A glutamate on a helix of a bacterial DUF4440 domain-containing protein is the landmark of this binding site. The starting nanobody holds it with hydrogen bonds from both the backbone and a side chain of CDR2, while CDR1 and CDR3 pair with other charged residues on the target.

Target sequence: MKANYLEESLFRELEERLLQPDVRKSAKDVMDLLADEFIEFGSSGRVFDKQQIINSLQNERIEPLTQRSITEFKTLVLATGVVLVTYRVVKYISDEQPVHSLRSSIWKLTNARWKMVFHQGTLLRES

Starting nanobody: EVQLVESGGRLVRTGGSLRLSCAASGRTSSIVLAGWFRQAPGKEREVVAAITWKSGATWHADFVKGRFTISRDNAKNTVYLQMNSLKPEDTAVYYCAADKNGFGSKDADYWGQGTQVTVSS

Modelled complex:
Amino acid sequence: MKANYLEESLFRELEERLLQPDVRKSAKDVMDLLADEFIEFGSSGRVFDKQQIINSLQNERIEPLTQRSITEFKTLVLATGVVLVTYRVVKYISDEQPVHSLRSSIWKLTNARWKMVFHQGTLLRES
Amino acid sequence: EVQLVESGGRLVRTGGSLRLSCAASGRTSSIVLAGWFRQAPGKEREVVAAITWKSGATWHADFVKGRFTISRDNAKNTVYLQMNSLKPEDTAVYYCAADKNGFGSKDADYWGQGTQVTVSS
């Protein structure tokens, strides 16, 4: 399947699903989106596997004044069934400077389903 | 979970038109991608068209481009396949499909029962 509008829109919807509070609280929904070999290099410098992410999300507090937006969303087909996704996240916290990070994910078609195998966040140290 | 019910398949003549419908019910908020597959006798099932559930971006297989159009009615949780300029090789059972992760060319999380489309010469 070649990269096109459907591929970019699909991966944007998948990434945005992982930002939704109801998805993040659902161990089943998160397990369905992540590959068993999933690894994340968090923007904090921490490394998470699949179970650690699921546990972290279930203990997460939802901050009512925190909003996130995705910009600069791009996809690149690396191989049949392997897609690189890159984007910027802007996190708004009430009365604070917005926090920017760059994100990358690799999605792999596994048993006829797209699963995230890798995610990395990099905080931008800018003023 | 999610239930899918197709309708609209029937016998039509070559060059004719037909619209298939697929009504989705249940936990439809979990759907990311919906689409149509078909399976002709003695052939493997193949994806015909797909649509992203929320944004409505569409994809059509090359063998149906210009002739078939997938669409979605958000208010009705219904996916359509408009089929124009039908050919005998379009004869197949057509399946509605939906997926929580996006499907590839062969399989999906949820399937309808299928609806027969027959195109006569």
């Amino acid at each position: 399947m070649k990269a096109n509008y459907l591929e970019e829109s699909l991966f944007r919807e998948l990434e945005e699903r992982l930002l939704q509070p109801d998805v993040r609280k659902s161990a089943k929904d998160v397990m369905d989106l992540l590959a068993d070999e999933f690894i994340e290099f968090g923007s904090s410098g921490r490394v998470f596997d699949k179970q650690q992410i699921i546990n972290s999300l279930q203990n997460e507090r939802i901050e009512p004044l925190t909003q996130r937006s995705i910009t600069e969303f791009k996809t690149l087909v690396l191989a049949t069934g392997v897609v690189l996704v890159t984007y910027r996240v802007v996190k708004y916290i009430s009365d604070e400077q917005p926090v920017h990070s760059l994100r990358s994910s690799i999605w792999k078609l596994t048993n006829a389903r797209w699963k995230m195998v890798f995610h990395q966040g990099t905080l931008l140290r800018e003023s | 979970e999610v239930q899918l019910v197709e309708s609209g398949g029937r016998l039509v003549r070559t060059g004719g038109s037909l619209r298939l419908s697929c009504a989705a019910s249940g936990r439809t908020s979990s759907i990311v991608l919906a689409g149509w597959f078909r399976q002709a006798p003695g052939k493997e099932r193949e994806v015909v068209a797909a649509i992203t559930w929320k944004s409505g971006a569409t994809w059509h297989a090359d063998f149906v481009k210009g002739r078939f159009t997938i669409s979605r009615d958000n208010a009705k949780n219904t996916v359509y396949l408009q089929m124009n300029s039908l050919k005998p090789e379009d004869t197949a059972v057509y399946y509605c499909a939906a997926d929580k992760n996006g499907f590839g060319s062969k399989d999906a999380d949820y399937w309808g029962q299928g609806t027969q489309v027959t195109v006569s010469s």

That glutamate is the target's E13. Its helix also carries L10, L14 and R17, and the site extends to the target's D29, D32, R113 and W114. Numbering runs sequentially along each chain, without an antibody scheme. Every structure and change in binding here is computed, and none is measured. Each mutant is built on, and compared with, the best design so far, called the working design.

## Mutant 1: G104L

Q: What happens when G104L gives a CDR3 glycine a hydrophobic side chain?

A: Predicted affinity rises, and this becomes the working design. The glycine only grazes target L109 and A112, and the leucine finds no lasting partner, so local contacts do not explain the gain. Elsewhere, the binder's R27 and S29 engage target D22, while CDR3 gives up bonds to target D32. Replacing a flexible glycine may shift how the nanobody sits.

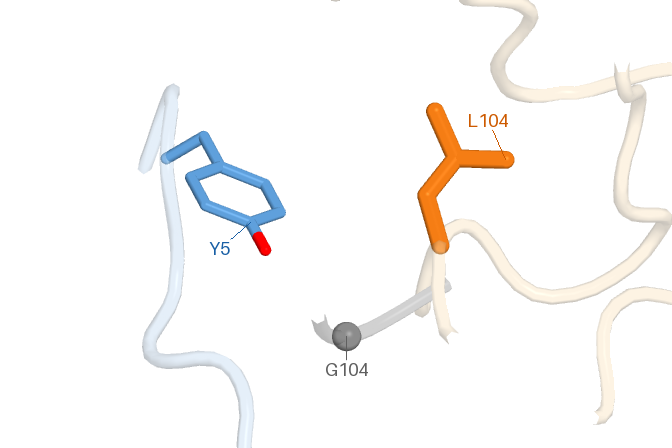
G104L near target Y5, with the old binder laid onto the new pose, the old residue in gray, the new in orange and the target in blue. Dashes in these pictures mark polar contacts in a single prediction; a bond that most other predictions lack is treated as absent in the text.

## Mutant 2: S29D/W53Y

Q: How does S29D/W53Y fare, with an acid in CDR1 and a smaller ring in CDR2?

A: It underperforms in silico and is dropped. Binder S29 hydrogen-bonds to target D22, whereas aspartate sets one negative charge beside another, and binder R27 loses its salt bridge to D22 too. Either ring at position 53 only brushes target E13, so repulsion is the likelier cause.

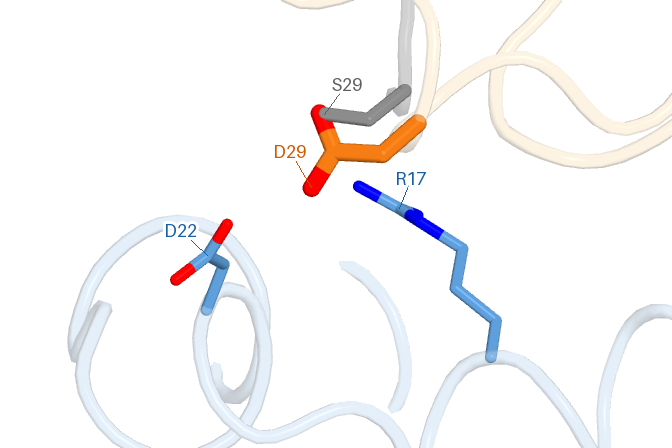
S29D with target R17 and D22.

## Mutant 3: S29T/S105G

Q: What comes of replacing serines in CDR1 and CDR3 with S29T/S105G?

A: The pair is predicted to be harmless but no real help, and the working design stays. Threonine loses the hydrogen bond to target D22, and position 105 has no stable contact before or after. That hydrogen bond seems dispensable.

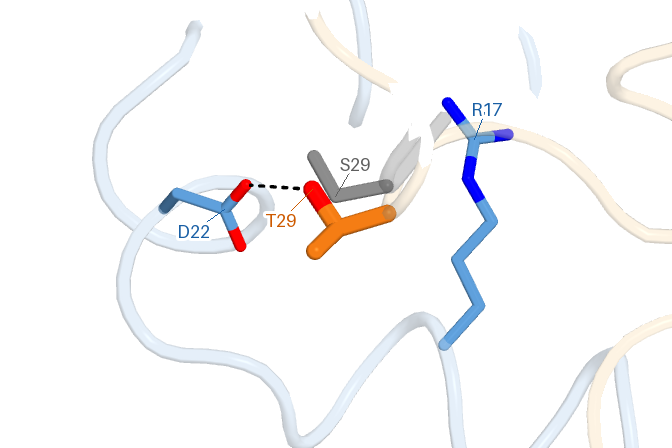
S29T with target R17 and D22.

## Mutant 4: I31E

Q: What does I31E do by swapping a hydrophobic CDR1 residue for an acid?

A: It brings a large predicted loss and is discarded. Binder I31 has no persistent contact with the target, yet the mutant cannot be placed reliably, so contacts offer no explanation. The isoleucine may support the loop's shape, or an acid may be unwelcome near a site with so many of its own.

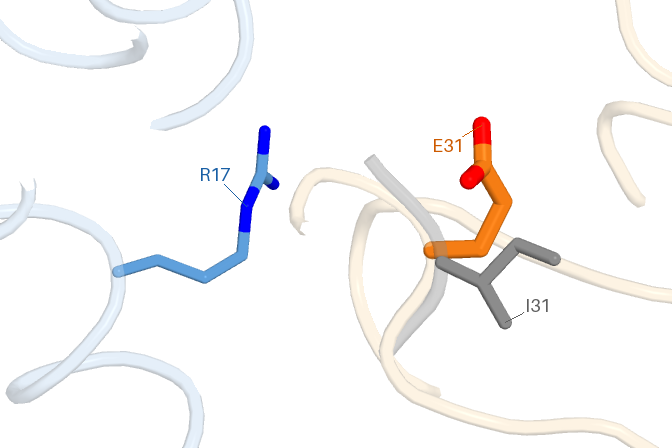
I31E with target R17.

## Mutant 5: S30R/S55Y

Q: What if S30R/S55Y puts larger side chains into both CDR1 and CDR2?

A: Predicted affinity rises sharply, and both mutations are carried forward. Binder S30 has no regular partner, but arginine forms a salt bridge with target D29 and bonds through its backbone to target R17, despite their like charges.

At binder position 55, tyrosine gives up serine's side-chain bond to target E13 but keeps the backbone one. It lies against target R12, E13 and E16, whose long side chains offer carbon surface to a ring, and hydrogen-bonds to E16. Binder K54 also gains a salt bridge to target E16. Either mutation, or both, could account for the gain.

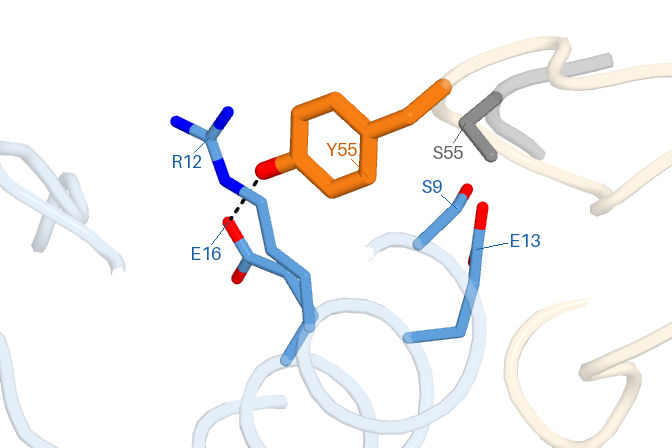
S55Y with target S9, R12, E13 and E16.

## Mutant 6: Y55S/F103L

Q: How does Y55S/F103L compare, restoring the CDR2 serine and trimming a CDR3 side chain?

A: The result is a predicted loss, so neither mutation is kept. Leucine touches the same target residues as phenylalanine: L109, A112 and W114. Serine bonds to target E13 but gives up the tyrosine's packing, and binder K54 loses its salt bridge to target E16. This suggests the cost lies mainly at position 55.

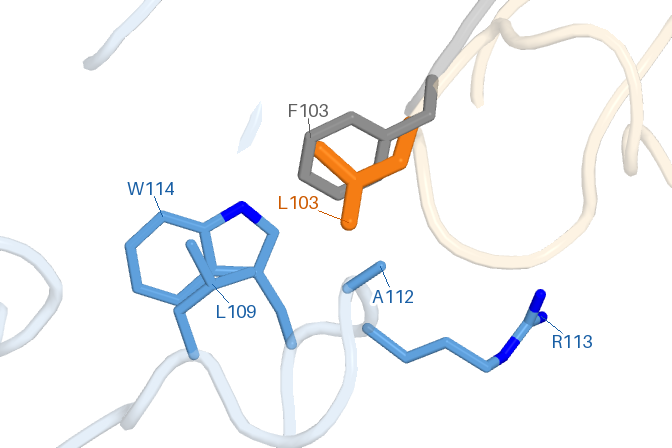
F103L with target L109, A112, R113 and W114.

## Mutant 7: N101Y

Q: What is the effect of N101Y, an aromatic ring in place of a small CDR3 amide?

A: It is predicted to be harmful, and the asparagine stays. Binder N101 rests against target R113 and W114 and hydrogen-bonds to the backbone of W114. Tyrosine keeps target R113 and reaches target D32 and L33, but both it and binder F103 lose touch with W114. The new contacts apparently do not replace the amide's close fit.

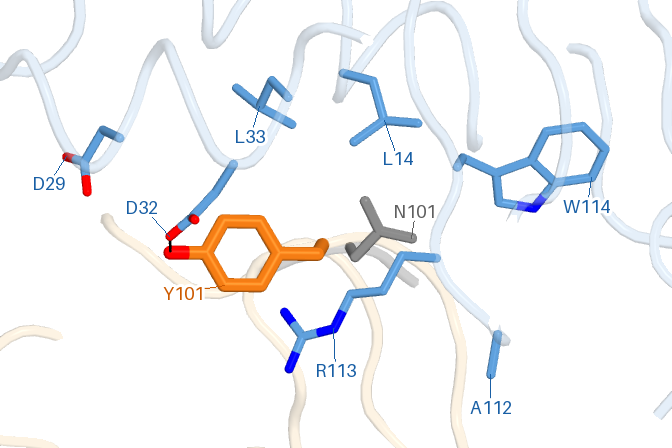
N101Y with target D32, L33, R113, W114 and their neighbors.

## Mutant 8: T58F/N101F

Q: And what about T58F/N101F, with phenylalanines in CDR2 and CDR3?

A: Predicted affinity falls, leaving the working design unchanged. Binder position 58 loses a faint contact with target Y5. Binder F101 packs against target D32 and R113 and has a backbone-to-backbone bond with W114, but no longer packs against that tryptophan. A ring at 101 again looks a poor fit, though T58F may contribute.

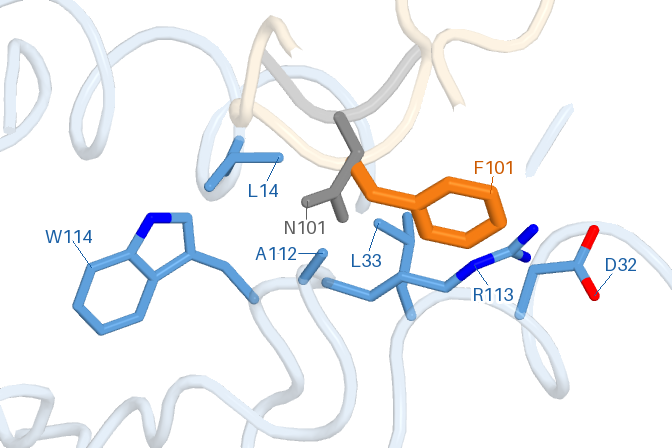
N101F with target D32, R113, W114 and their neighbors.

## Mutant 9: L33M/K54Y/F103Q

Q: What follows when L33M/K54Y/F103Q changes all three CDRs at once?

A: The mutant outperforms in silico and becomes the working design. In CDR1, methionine packs against target L6, which leucine hardly reaches. In CDR2, tyrosine trades lysine's salt bridge with target E16 for broad packing across target E13, E16, R17 and Q20. In CDR3, glutamine retains only target A112 of phenylalanine's partners. The added packing plausibly outweighs the losses, but this mutant cannot divide the credit.

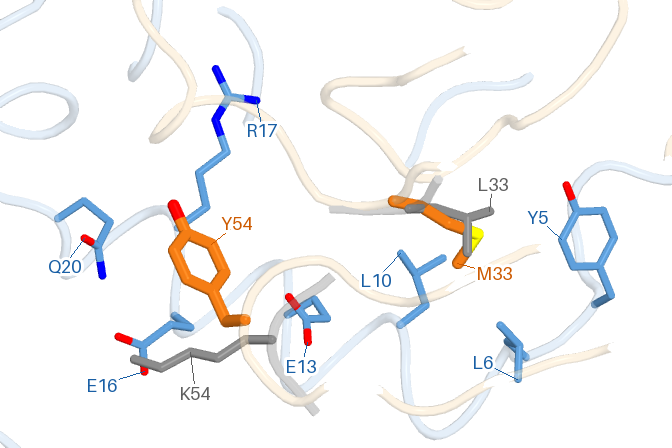
K54Y and L33M with target residues including L6, E13, E16, R17 and Q20.

## Mutant 10: Y54G

Q: What happens when Y54G removes that CDR2 side chain altogether?

A: Predicted affinity falls, so the tyrosine is retained. Glycine keeps the backbone bond to target E13 but loses all the ring's packing, and neighboring binder W53 loses its own backbone bond to E13. As a lone mutation, this supports a role for the tyrosine, probably in covering the helix and steadying the loop.

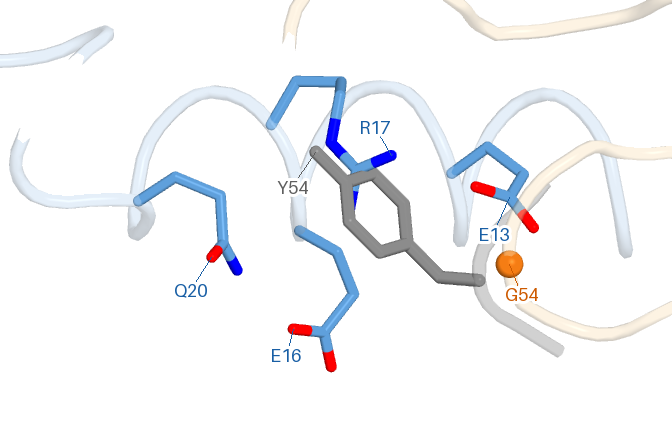
Y54G with target E13, E16, R17 and Q20.

## Mutant 11: T52I/Y55I/S105M

Q: How does T52I/Y55I/S105M do, making CDR2 and CDR3 more hydrophobic?

A: It underperforms badly in silico and is set aside. Binder I52 packs against target L6, S9, L10 and E13 but lacks threonine's hydrogen bond to E13. Binder I55 loses tyrosine's packing and hydrogen bond with target E16, and M105 finds no stable partner. A likely reading is that these target acids need polar partners as well as cover.

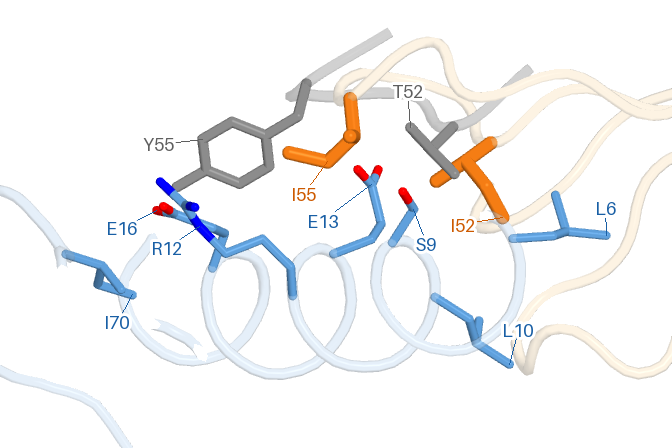
Y55I and T52I with target residues including L6, S9, L10, R12, E13 and E16.

## Mutant 12: A57S

Q: What does A57S change by adding a hydroxyl to CDR2?

A: Predicted affinity holds about level, and the mutation is not adopted. Alanine skims target L6 and S9, while serine hydrogen-bonds to S9. The new bond may merely replace one with water.

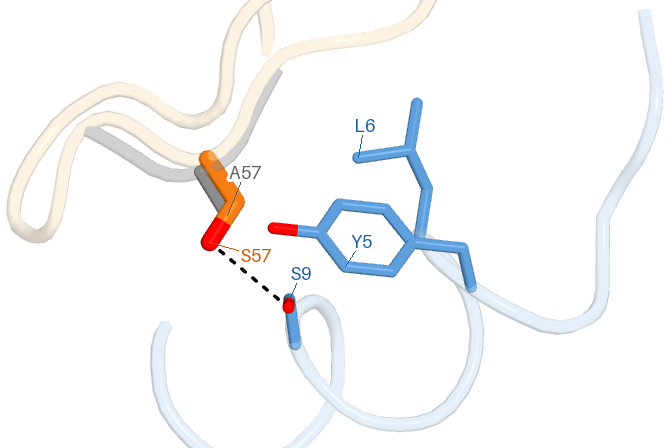
A57S with target Y5, L6 and S9.

## Mutant 13: Y54G/Y55S

Q: What if Y54G/Y55S exchanges both CDR2 tyrosines for small residues?

A: The pair is predicted to be harmful, and both tyrosines stay. Both positions still bond to target E13, but their packing along the target from R12 to Q20 disappears, which probably explains the loss. Binder K100 regains a salt bridge to target D32 without rescuing the mutant.

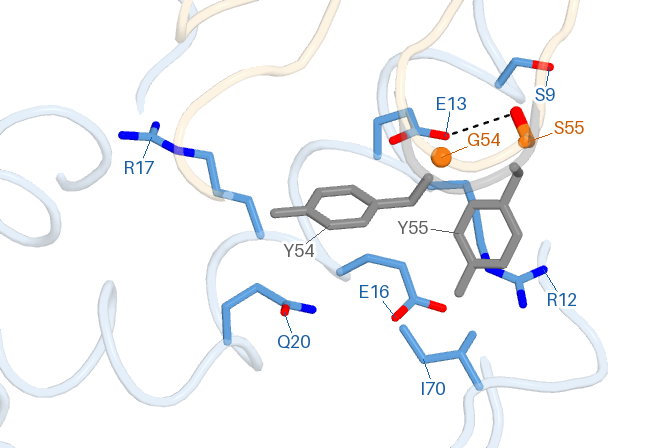
Y55S and Y54G with target residues including R12, E13, E16, R17 and Q20.

## Mutant 14: Y54G/K100R/N101G

Q: Where does Y54G/K100R/N101G land, pairing the CDR2 glycine with two CDR3 mutations?

A: It suffers a large predicted loss and is rejected. In the working design, Y54 covers the target helix, K100 bonds through its backbone to target R17, and N101 holds target W114. The mutant has no trustworthy pose to compare, but weakening two loops together may be too much.

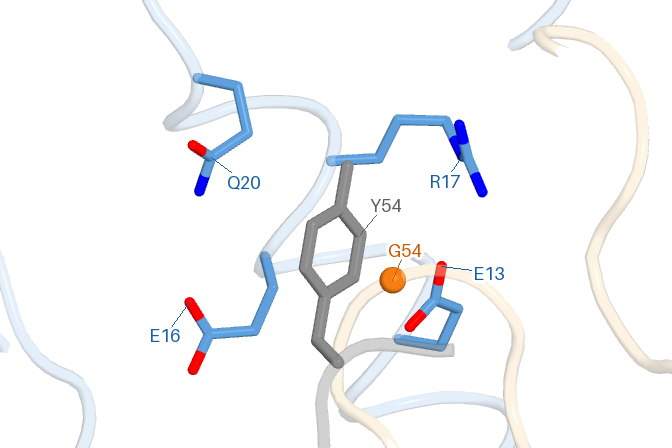
Y54G with target E13, E16, R17 and Q20.

## Mutant 15: V32M/Y55I

Q: What results from V32M/Y55I, with a longer side chain in CDR1 and a branched one in CDR2?

A: Predicted affinity falls steeply, and the working design stands. Binder V32 sits against target E13, L14 and R17, and binder Y55 against target R12 and E16. Methionine may crowd the helix while isoleucine gives up the ring and hydroxyl, but the mutant's placement is too uncertain to tell.

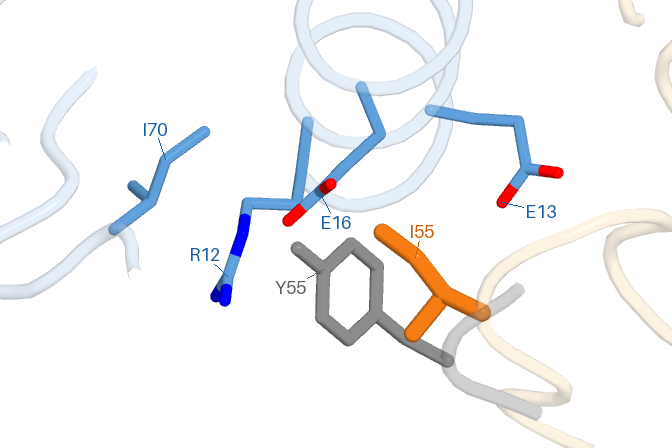
Y55I with target R12, E13, E16 and I70.

## What the target wants

The best design overall carries S30R/L33M/K54Y/S55Y/F103Q/G104L. It far outperforms the starting nanobody in silico, and its interface is modelled with confidence.

Final sequence: EVQLVESGGRLVRTGGSLRLSCAASGRTSRIVMAGWFRQAPGKEREVVAAITWYYGATWHADFVKGRFTISRDNAKNTVYLQMNSLKPEDTAVYYCAADKNGQLSKDADYWGQGTQVTVSS

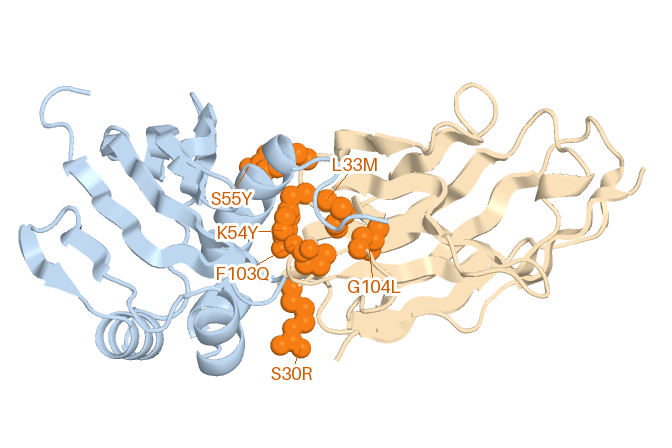
The whole final complex, with the target in pale blue, the binder in pale orange and the side chains that differ from the start as orange spheres.

The predictions favor a binder that surrounds target E13 with hydrogen bonds and covers its helix with aromatic rings. In CDR2, that means a small hydroxyl-bearing residue at 52, backbone bonds from 53 to 55, and tyrosines at 54 and 55, with the most direct evidence for Y54.

In CDR1, the favored design has arginines at 27 and 30 facing the target's acidic D22 and D29 patch, a compact valine at 32 against the helix, and methionine at 33 on target L6. In CDR3, the predictions prefer asparagine at 101 beside target W114 and leucine over glycine at 104, while binder D109 pairs with target R113.

They argue against an acid at binder position 31, glycine at 54 and a bulky ring at 101. On the weaker evidence of combined mutations, they also disfavor an acid at 29, a longer side chain at 32, and purely hydrophobic replacements at 52 and 55.